Researcher: The surface this nanobody covers takes in a helix, the nearby N-terminal loop and a strand edge of the UPF0102 protein UX98_C0014G0012, from the Parcubacteria group.

The target sequence is MWWGKDPILPDWNSRKAVGQWGEEVAALYLKNKGYIIVARHWTHRIGELDIVTRGKDGRIIFVEVKTRTSNRFGSPEDAIGPWKQERLRRTANVYMLKNRLQDVPYQIDSVAVIYDYALKQTTIRHLENVINADR

The starting binder is QVQLVESGGGLVQAGGSLRLSCAASGSISVIDSMGWYRQAPGKQRELVAAIYGSGRKIYADSVKGRFTISRDNAKNTVYLQMNSLKPGDTAVYYCNLVLLRENTLTPYWGQGTQVTVSS

The two are predicted to dock like this:
């Protein structure tokens, strides 16, 4: 009996499908780590937030989700560029204001969902606090 | 060790219904998704329906409105209700389970069950 590839893979030609798949995997990973998901795909005219969580200590953790494929062991996680960092920080601040959380600390993490085509395996890399809050 | 036990396949007349079941047992960690794939002779295996741990469901376009996927979380069991069956639904149907172990997704597959729809 022949097994196909990894089940529940997105149509890689569809940015929407790839984004939805990555967000689902990231959300599952975060829940398993003990994070509480409070919002997903939060949209405002100035920007979007992929996943908003509350950590164990009550801190708000905004999670930027990246989806990548690889023919080898995964590539190093690239830093979020300065423009994207500023946009995320501004959008996070709007979220905190609209939800009356101004006195609650927050951080911005990244989660990469990486499908390795050669190994036919999905792995998750979580980098904490990747955007400096003092900006 | 993960075991998948499938049931509910068989021969049915066009327009009829079948209900597939798949029970997962063994070392069940966090479930990413459960679902059904099918493969007809001479064709590639295709997704039929899946349900994520979140409860979100997806369906192939060819089965939307006719098939319904559901899950019993307490029993780690997924069901596929197949209504208004057509000869084109004839295939071997495979149960699929995807588990999250730490930071890796690992798929598991059933042995498959034949569904034959006669005209």
């Amino acid at each position: 009996m022949w097994w196909g590839k990894d089940p529940i893979l997105p149509d890689w030609n569809s940015r929407k499908a790839v984004g939805q798949w990555g967000e689902e995997v990231a959300a599952l990973y975060l829940k398993n780590k003990g994070y509480i998901i409070v919002a997903r795909h939060w949209t405002h005219r100035i920007g979007e937030l992929d996943i908003v969580t509350r950590g164990k200590d009550g801190r708000i953790i905004f999670v930027e989700v990246k989806t990548r494929t690889s023919n080898r062991f995964g590539s190093p996680e690239d830093a979020i560029g300065p423009w994207k960092q500023e946009r995320l920080r501004r959008t996070a601040n709007v979220y905190m204001l609209k939800n009356r959380l101004q006195d609650v600390p927050y951080q911005i993490d990244s989660v990469a969902v990486i499908y390795d085509y050669a190994l036919k395996q999905t792995t998750i890399r979580h980098l904490e606090n990747v955007i400096n809050a003092d900006r | 060790q993960v075991q998948l036990v499938e049931s509910g396949g068989g021969l049915v007349q066009a327009g009829g219904s079948l209900r597939l079941s798949c029970a997962a047992s063994g070392s069940i960690s966090v479930i990413d998704s459960m679902g059904w794939y099918r493969q007809a002779p001479g064709k590639q295996r295709e997704l039929v329906a899946a349900i994520y741990g979140s409860g979100r469901k997806i369906y192939a376009d060819s089965v939307k409105g006719r098939f319904t996927i559901s899950r019993d979380n307490a029993k780690n069991t997924v069901y596929l209700q197949m209504n208004s069956l057509k000869p084109g639904d004839t295939a071997v149907y495979y149960c699929n389970l995807v588990l999250l172990r730490e930071n890796t997704l690992t798929p598991y597959w059933g042995q498959g069950t034949q569904v034959t729809v006669s005209s």

Modeller: Numbering runs sequentially along each chain, not by an antibody scheme. All structures and binding outcomes here are computed predictions, not measurements.

Researcher: Binder S54, in CDR2, hydrogen-bonds to target E24. Does S54G gain or lose affinity against the starting baseline?

Modeller: Neither; predicted affinity is conserved, and the baseline stays. Glycine makes no lasting target contact, so that hydrogen bond seems dispensable.

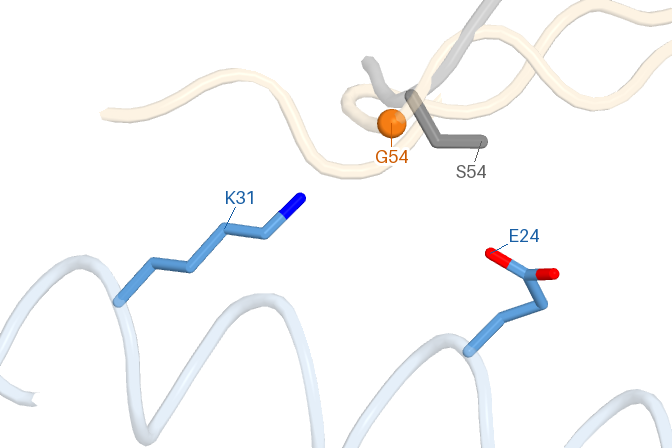
S54G near target E24 and K31, with the old side chain gray, the new one orange and target residues blue. Each close-up shows one of several predicted models, with close polar atoms joined by dashes; the description keeps to bonds found in a majority of the models.

Researcher: In CDR3, L105 rests against target V25 and T122 and pairs with the T122 backbone. Is L105N an improvement or a regression?

Modeller: A large predicted regression, with no reliable placement of the binder. Asparagine could still offer the backbone bond, so the likely loss is leucine's hydrophobic fit between helix and strand.

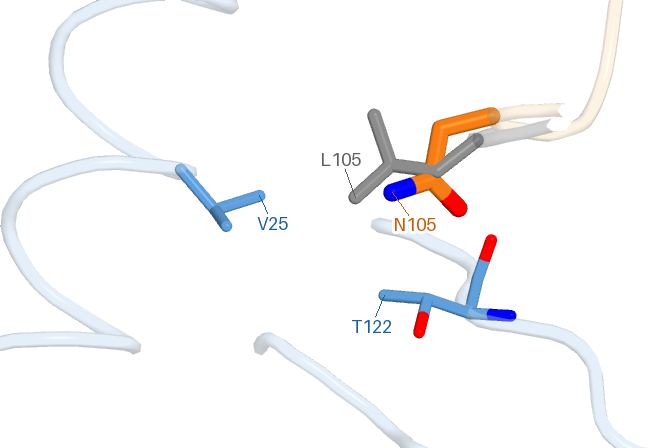
L105N overlaid on the earlier pose, with target V25 and T122.

Researcher: V30, in CDR1, lies against target L28 and N32. How does V30W affect the bound state?

Modeller: It is strongly stabilised in the model, and this design becomes the baseline. Tryptophan meets target K31 and N32. Its broad ring probably covers more of the helix, including the lysine's nonpolar stem.

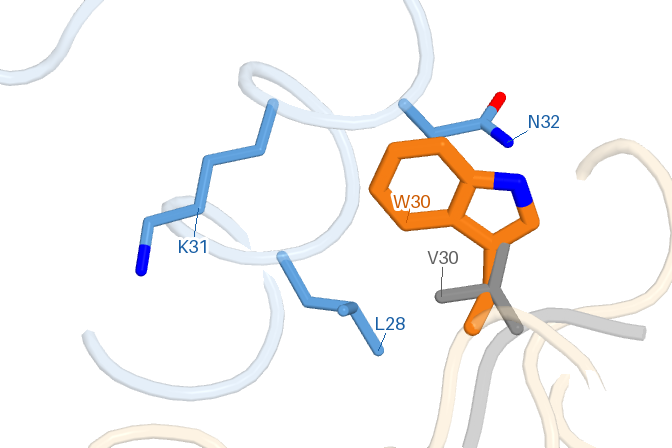
V30W with target L28, K31 and N32.

Researcher: R56, in CDR2, contacts target Q20 and forms a salt bridge with E24. How does R56L compare with the baseline?

Modeller: It is predicted to outperform it, and is carried forward. Leucine sits against both Q20 and E24. An exposed salt bridge often gains little over contact with water, so covering those side chains' carbon portions may be worth more.

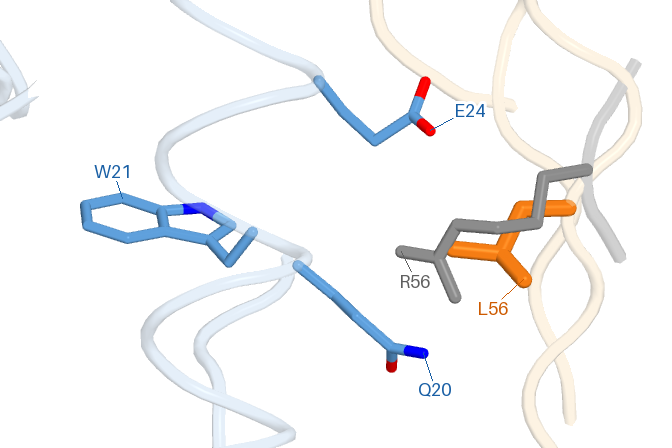
R56L with target Q20, W21 and E24.

Researcher: L100, in CDR3, nestles among target L28, Y29 and N32. Would L100A bind less well?

Modeller: Yes, far less well by prediction, and the model finds no convincing arrangement. A methyl group presumably cannot fill this largely hydrophobic patch.

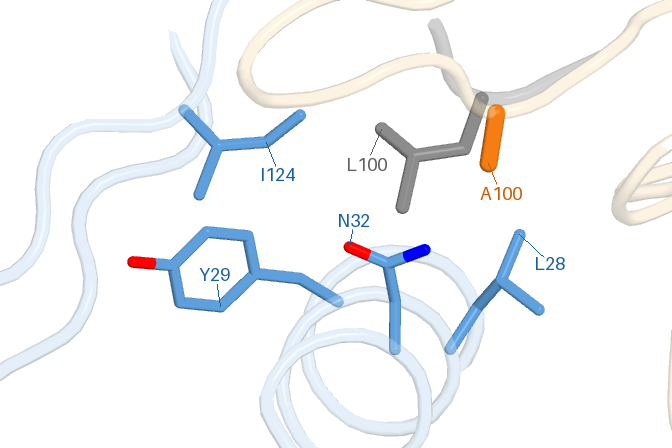
L100A overlaid on the earlier pose, with target L28, Y29, N32 and I124.

Researcher: Binder W30 lies along target K31 and N32. Does W30G gain or lose affinity?

Modeller: It loses a great deal of predicted affinity. Glycine only grazes target L28 and N32, which fits the idea that the ring supplies valuable contact area.

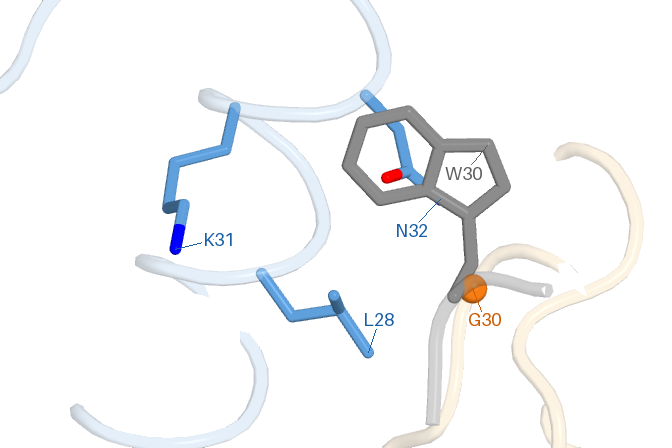
W30G with target L28, K31 and N32.

Researcher: S33, in CDR1, just brushes target I8. Is S33Y an improvement or a regression?

Modeller: A large regression in the prediction. Tyrosine does press against I8, and binder D32 gains contact with target L28, so the contacts don't explain it. The ring may be too bulky here.

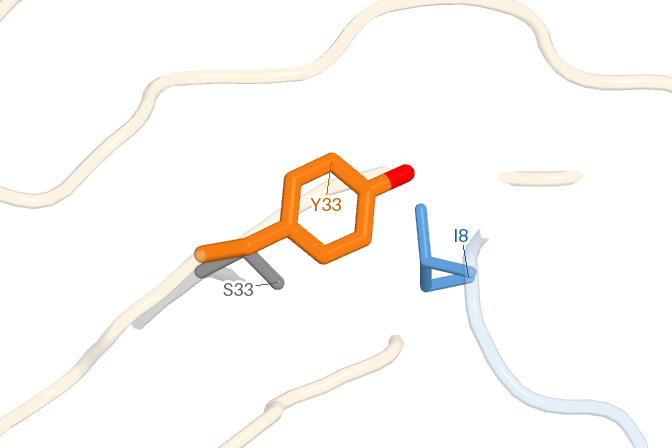
S33Y with target I8.

Researcher: In the baseline, CDR2's Y52 leans on target W21 and E24. What does Y52D do to the bound state?

Modeller: The modelled complex is greatly destabilised, with no dependable binding position. Aspartate removes the ring and puts a negative charge near E24, which probably repels it.

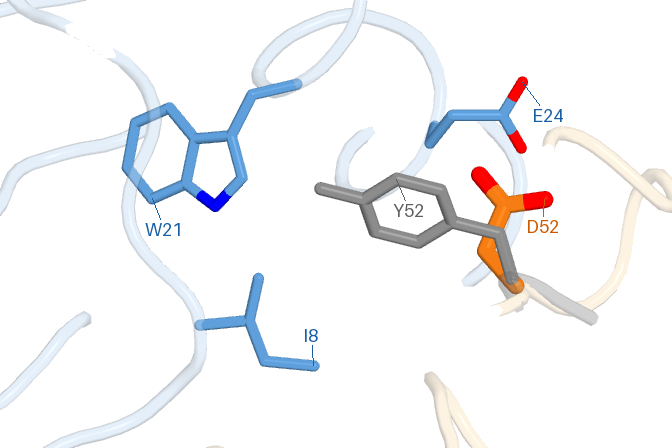
Y52D overlaid on the earlier pose, with target I8, W21 and E24.

Researcher: W30F changes the binder ring that meets target K31 and N32. How does it compare?

Modeller: Its predicted affinity falls far short of the baseline. Phenylalanine touches target L28 and N32 but misses K31. Elsewhere, binder Y37 gains a hydrogen bond to the target P7 backbone, while binder P107 leaves target K5. Being aromatic is apparently not enough.

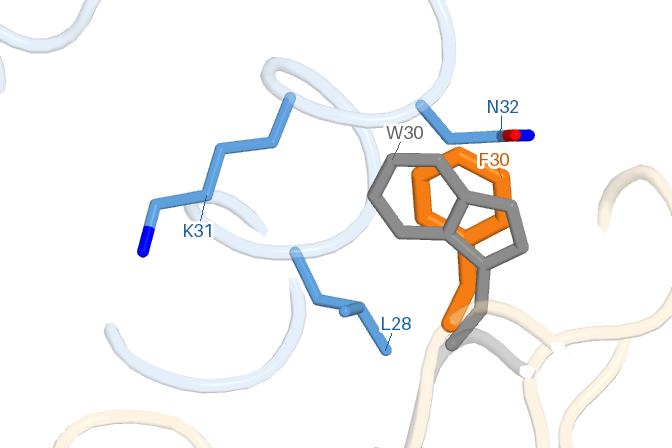
W30F with target L28, K31 and N32.

Researcher: Would Y52R, replacing the binder tyrosine against target W21 and E24, bind less well?

Modeller: No, it is expected to bind about as well, so Y52 stays. Arginine keeps the E24 contact but not W21. Binder L56 loses target E24, while binder Y94 reaches target W2. A long, positive side chain seems acceptable beside the glutamate, where a short, negative one is not.

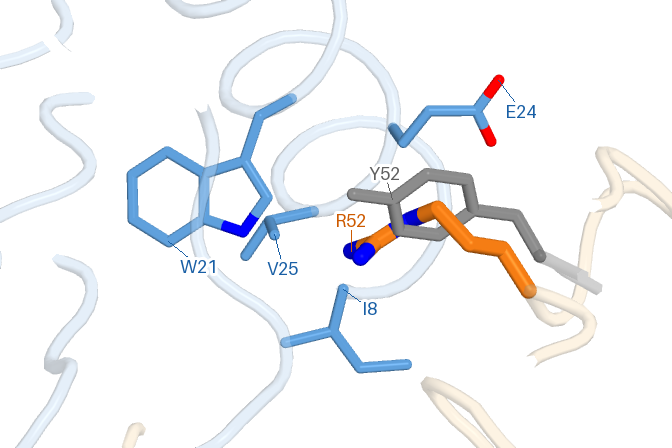
Y52R with target I8, W21, E24 and V25.

Researcher: I31, in CDR1, has only a glancing contact with target L28. Does I31A gain or lose affinity?

Modeller: It loses heavily in the model. Alanine still skims L28, and binder D32 settles against it, but binder W30 loses target K31 and binder Y37 loses target I8. Isoleucine may support the loop shape that positions W30.

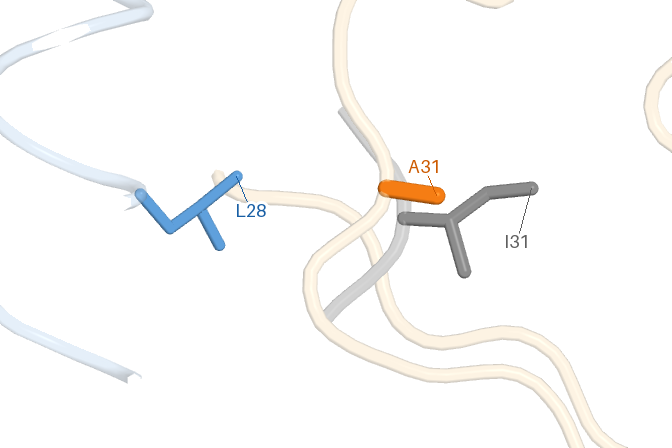
I31A with target L28.

Researcher: Is S33G, at the binder serine that brushes target I8, an improvement or a regression?

Modeller: A predicted regression. The faint I8 contact persists, so the contacts offer no explanation. Glycine may make the loop too flexible.

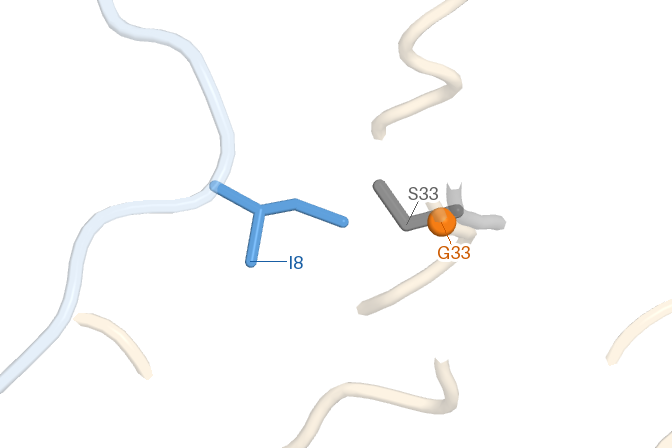
S33G with target I8.

Researcher: Binder D32, in CDR1, lightly touches target V25 and L28. How does D32N affect the bound state?

Modeller: It is predicted to be stabilised, and this swap joins the baseline. Asparagine lightly touches target E24, V25 and L28, and framework W109 gains a hydrogen bond to the target D6 backbone. Removing a negative charge near E24 and a hydrophobic patch is the likely benefit.

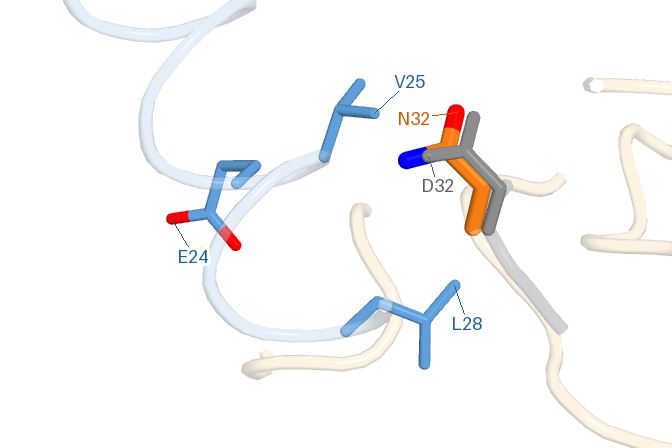
D32N with target E24, V25 and L28.

Researcher: Binder W30 now spans target L28, K31 and N32. How does W30H compare?

Modeller: It falls short of the baseline in the model. Histidine touches and hydrogen-bonds to target N32 but gives up L28 and K31, and binder L100 loses target N32. The polar bond apparently cannot repay the lost coverage.

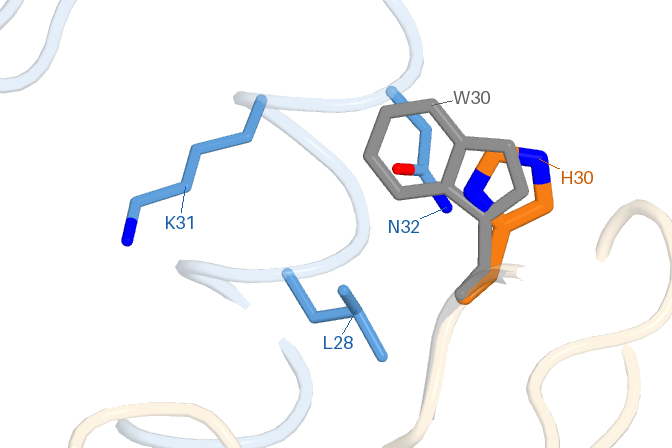
W30H with target L28, K31 and N32.

Researcher: N103, in CDR3, pairs backbone to backbone with target I124. Would N103Y bind less well?

Modeller: No, about as well by prediction, and N103 stays. Tyrosine keeps the backbone bond and adds contact with target Y29 and K33, without evident benefit. This position probably works mainly through its backbone.

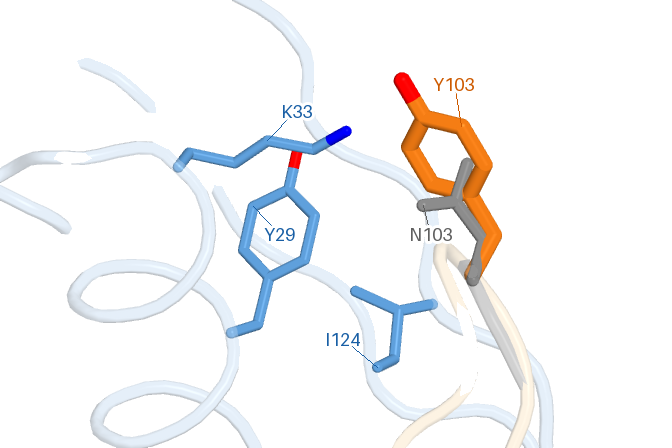
N103Y with target Y29, K33 and I124.

Researcher: Does W30Y, replacing the binder tryptophan over target L28, K31 and N32, gain or lose affinity?

Modeller: It loses predicted affinity. Tyrosine keeps L28 and N32 but not K31. Binder Y37 gains a hydrogen bond to the target I8 backbone, but binder N96 leaves I8, and binder R45 and W109 lose their salt bridge and hydrogen bond to target D6. Again, a single ring seems to lack the reach.

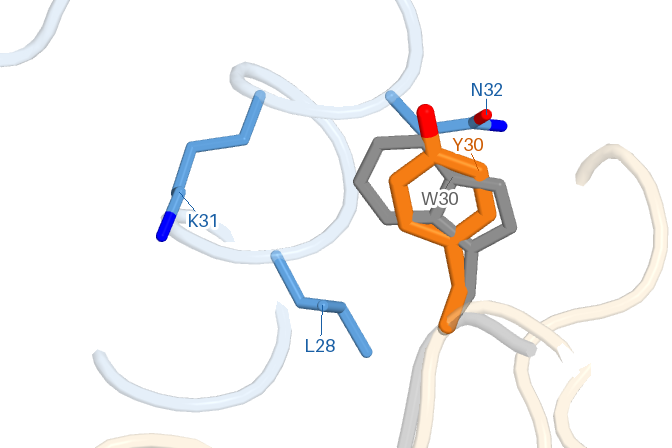
W30Y with target L28, K31 and N32.

Researcher: Binder S33 still skims target I8. Is S33T an improvement or a regression?

Modeller: Neither; it is modelled on par, so serine stays. Threonine and binder L47 both meet target L9, while binder N96, P107 and W109 lose their links to target I8, P7 and D6, respectively. Those changes may cancel, and a small hydroxyl side chain seems to suit this position.

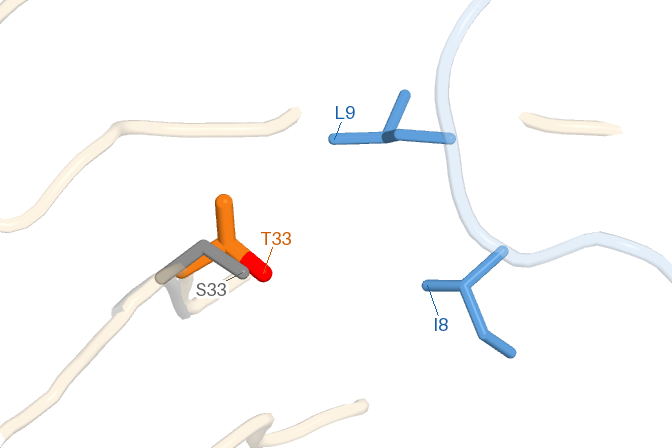
S33T with target I8 and L9.

Researcher: Which design is best overall?

Modeller: V30W+R56L+D32N, which is predicted to bind far better than the start, with a confidently modelled interface.

Its sequence is QVQLVESGGGLVQAGGSLRLSCAASGSISWINSMGWYRQAPGKQRELVAAIYGSGLKIYADSVKGRFTISRDNAKNTVYLQMNSLKPGDTAVYYCNLVLLRENTLTPYWGQGTQVTVSS

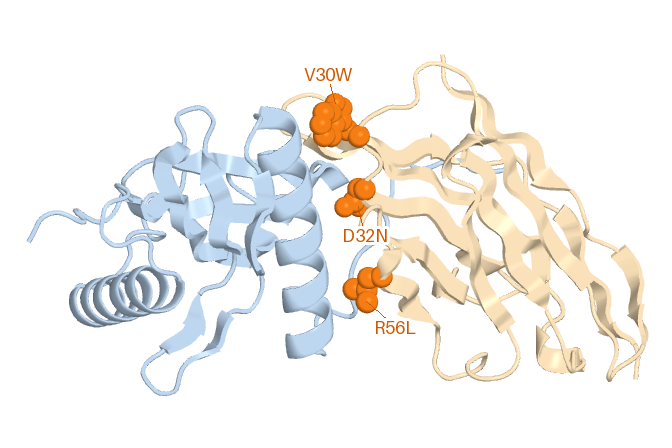
The whole final complex, with the target pale blue, the binder pale orange and side chains that differ from the start as orange spheres.

Researcher: What does this target want from a binder?

Modeller: The predictions favor broad hydrophobic coverage of its helix. That means tryptophan at binder position 30, reaching target K31, and leucines at 100 and 105, covering target V25, L28 and Y29. Near target E24, they favor leucine at binder 56, asparagine at 32, and tyrosine or arginine at 52. Within CDR1, they prefer isoleucine at 31 and serine or threonine at 33.

Binder positions 103 and 105 pair with the target strand through their backbones, and the side chains at 54 and 103 look more forgiving. The framework and CDR3 also hold the target's N-terminal loop, though no swap tests those contacts directly.

The predictions argue against aspartate near target E24, smaller side chains at binder 30, 31 and 100, a polar replacement at 105, and either glycine or a bulky ring at 33.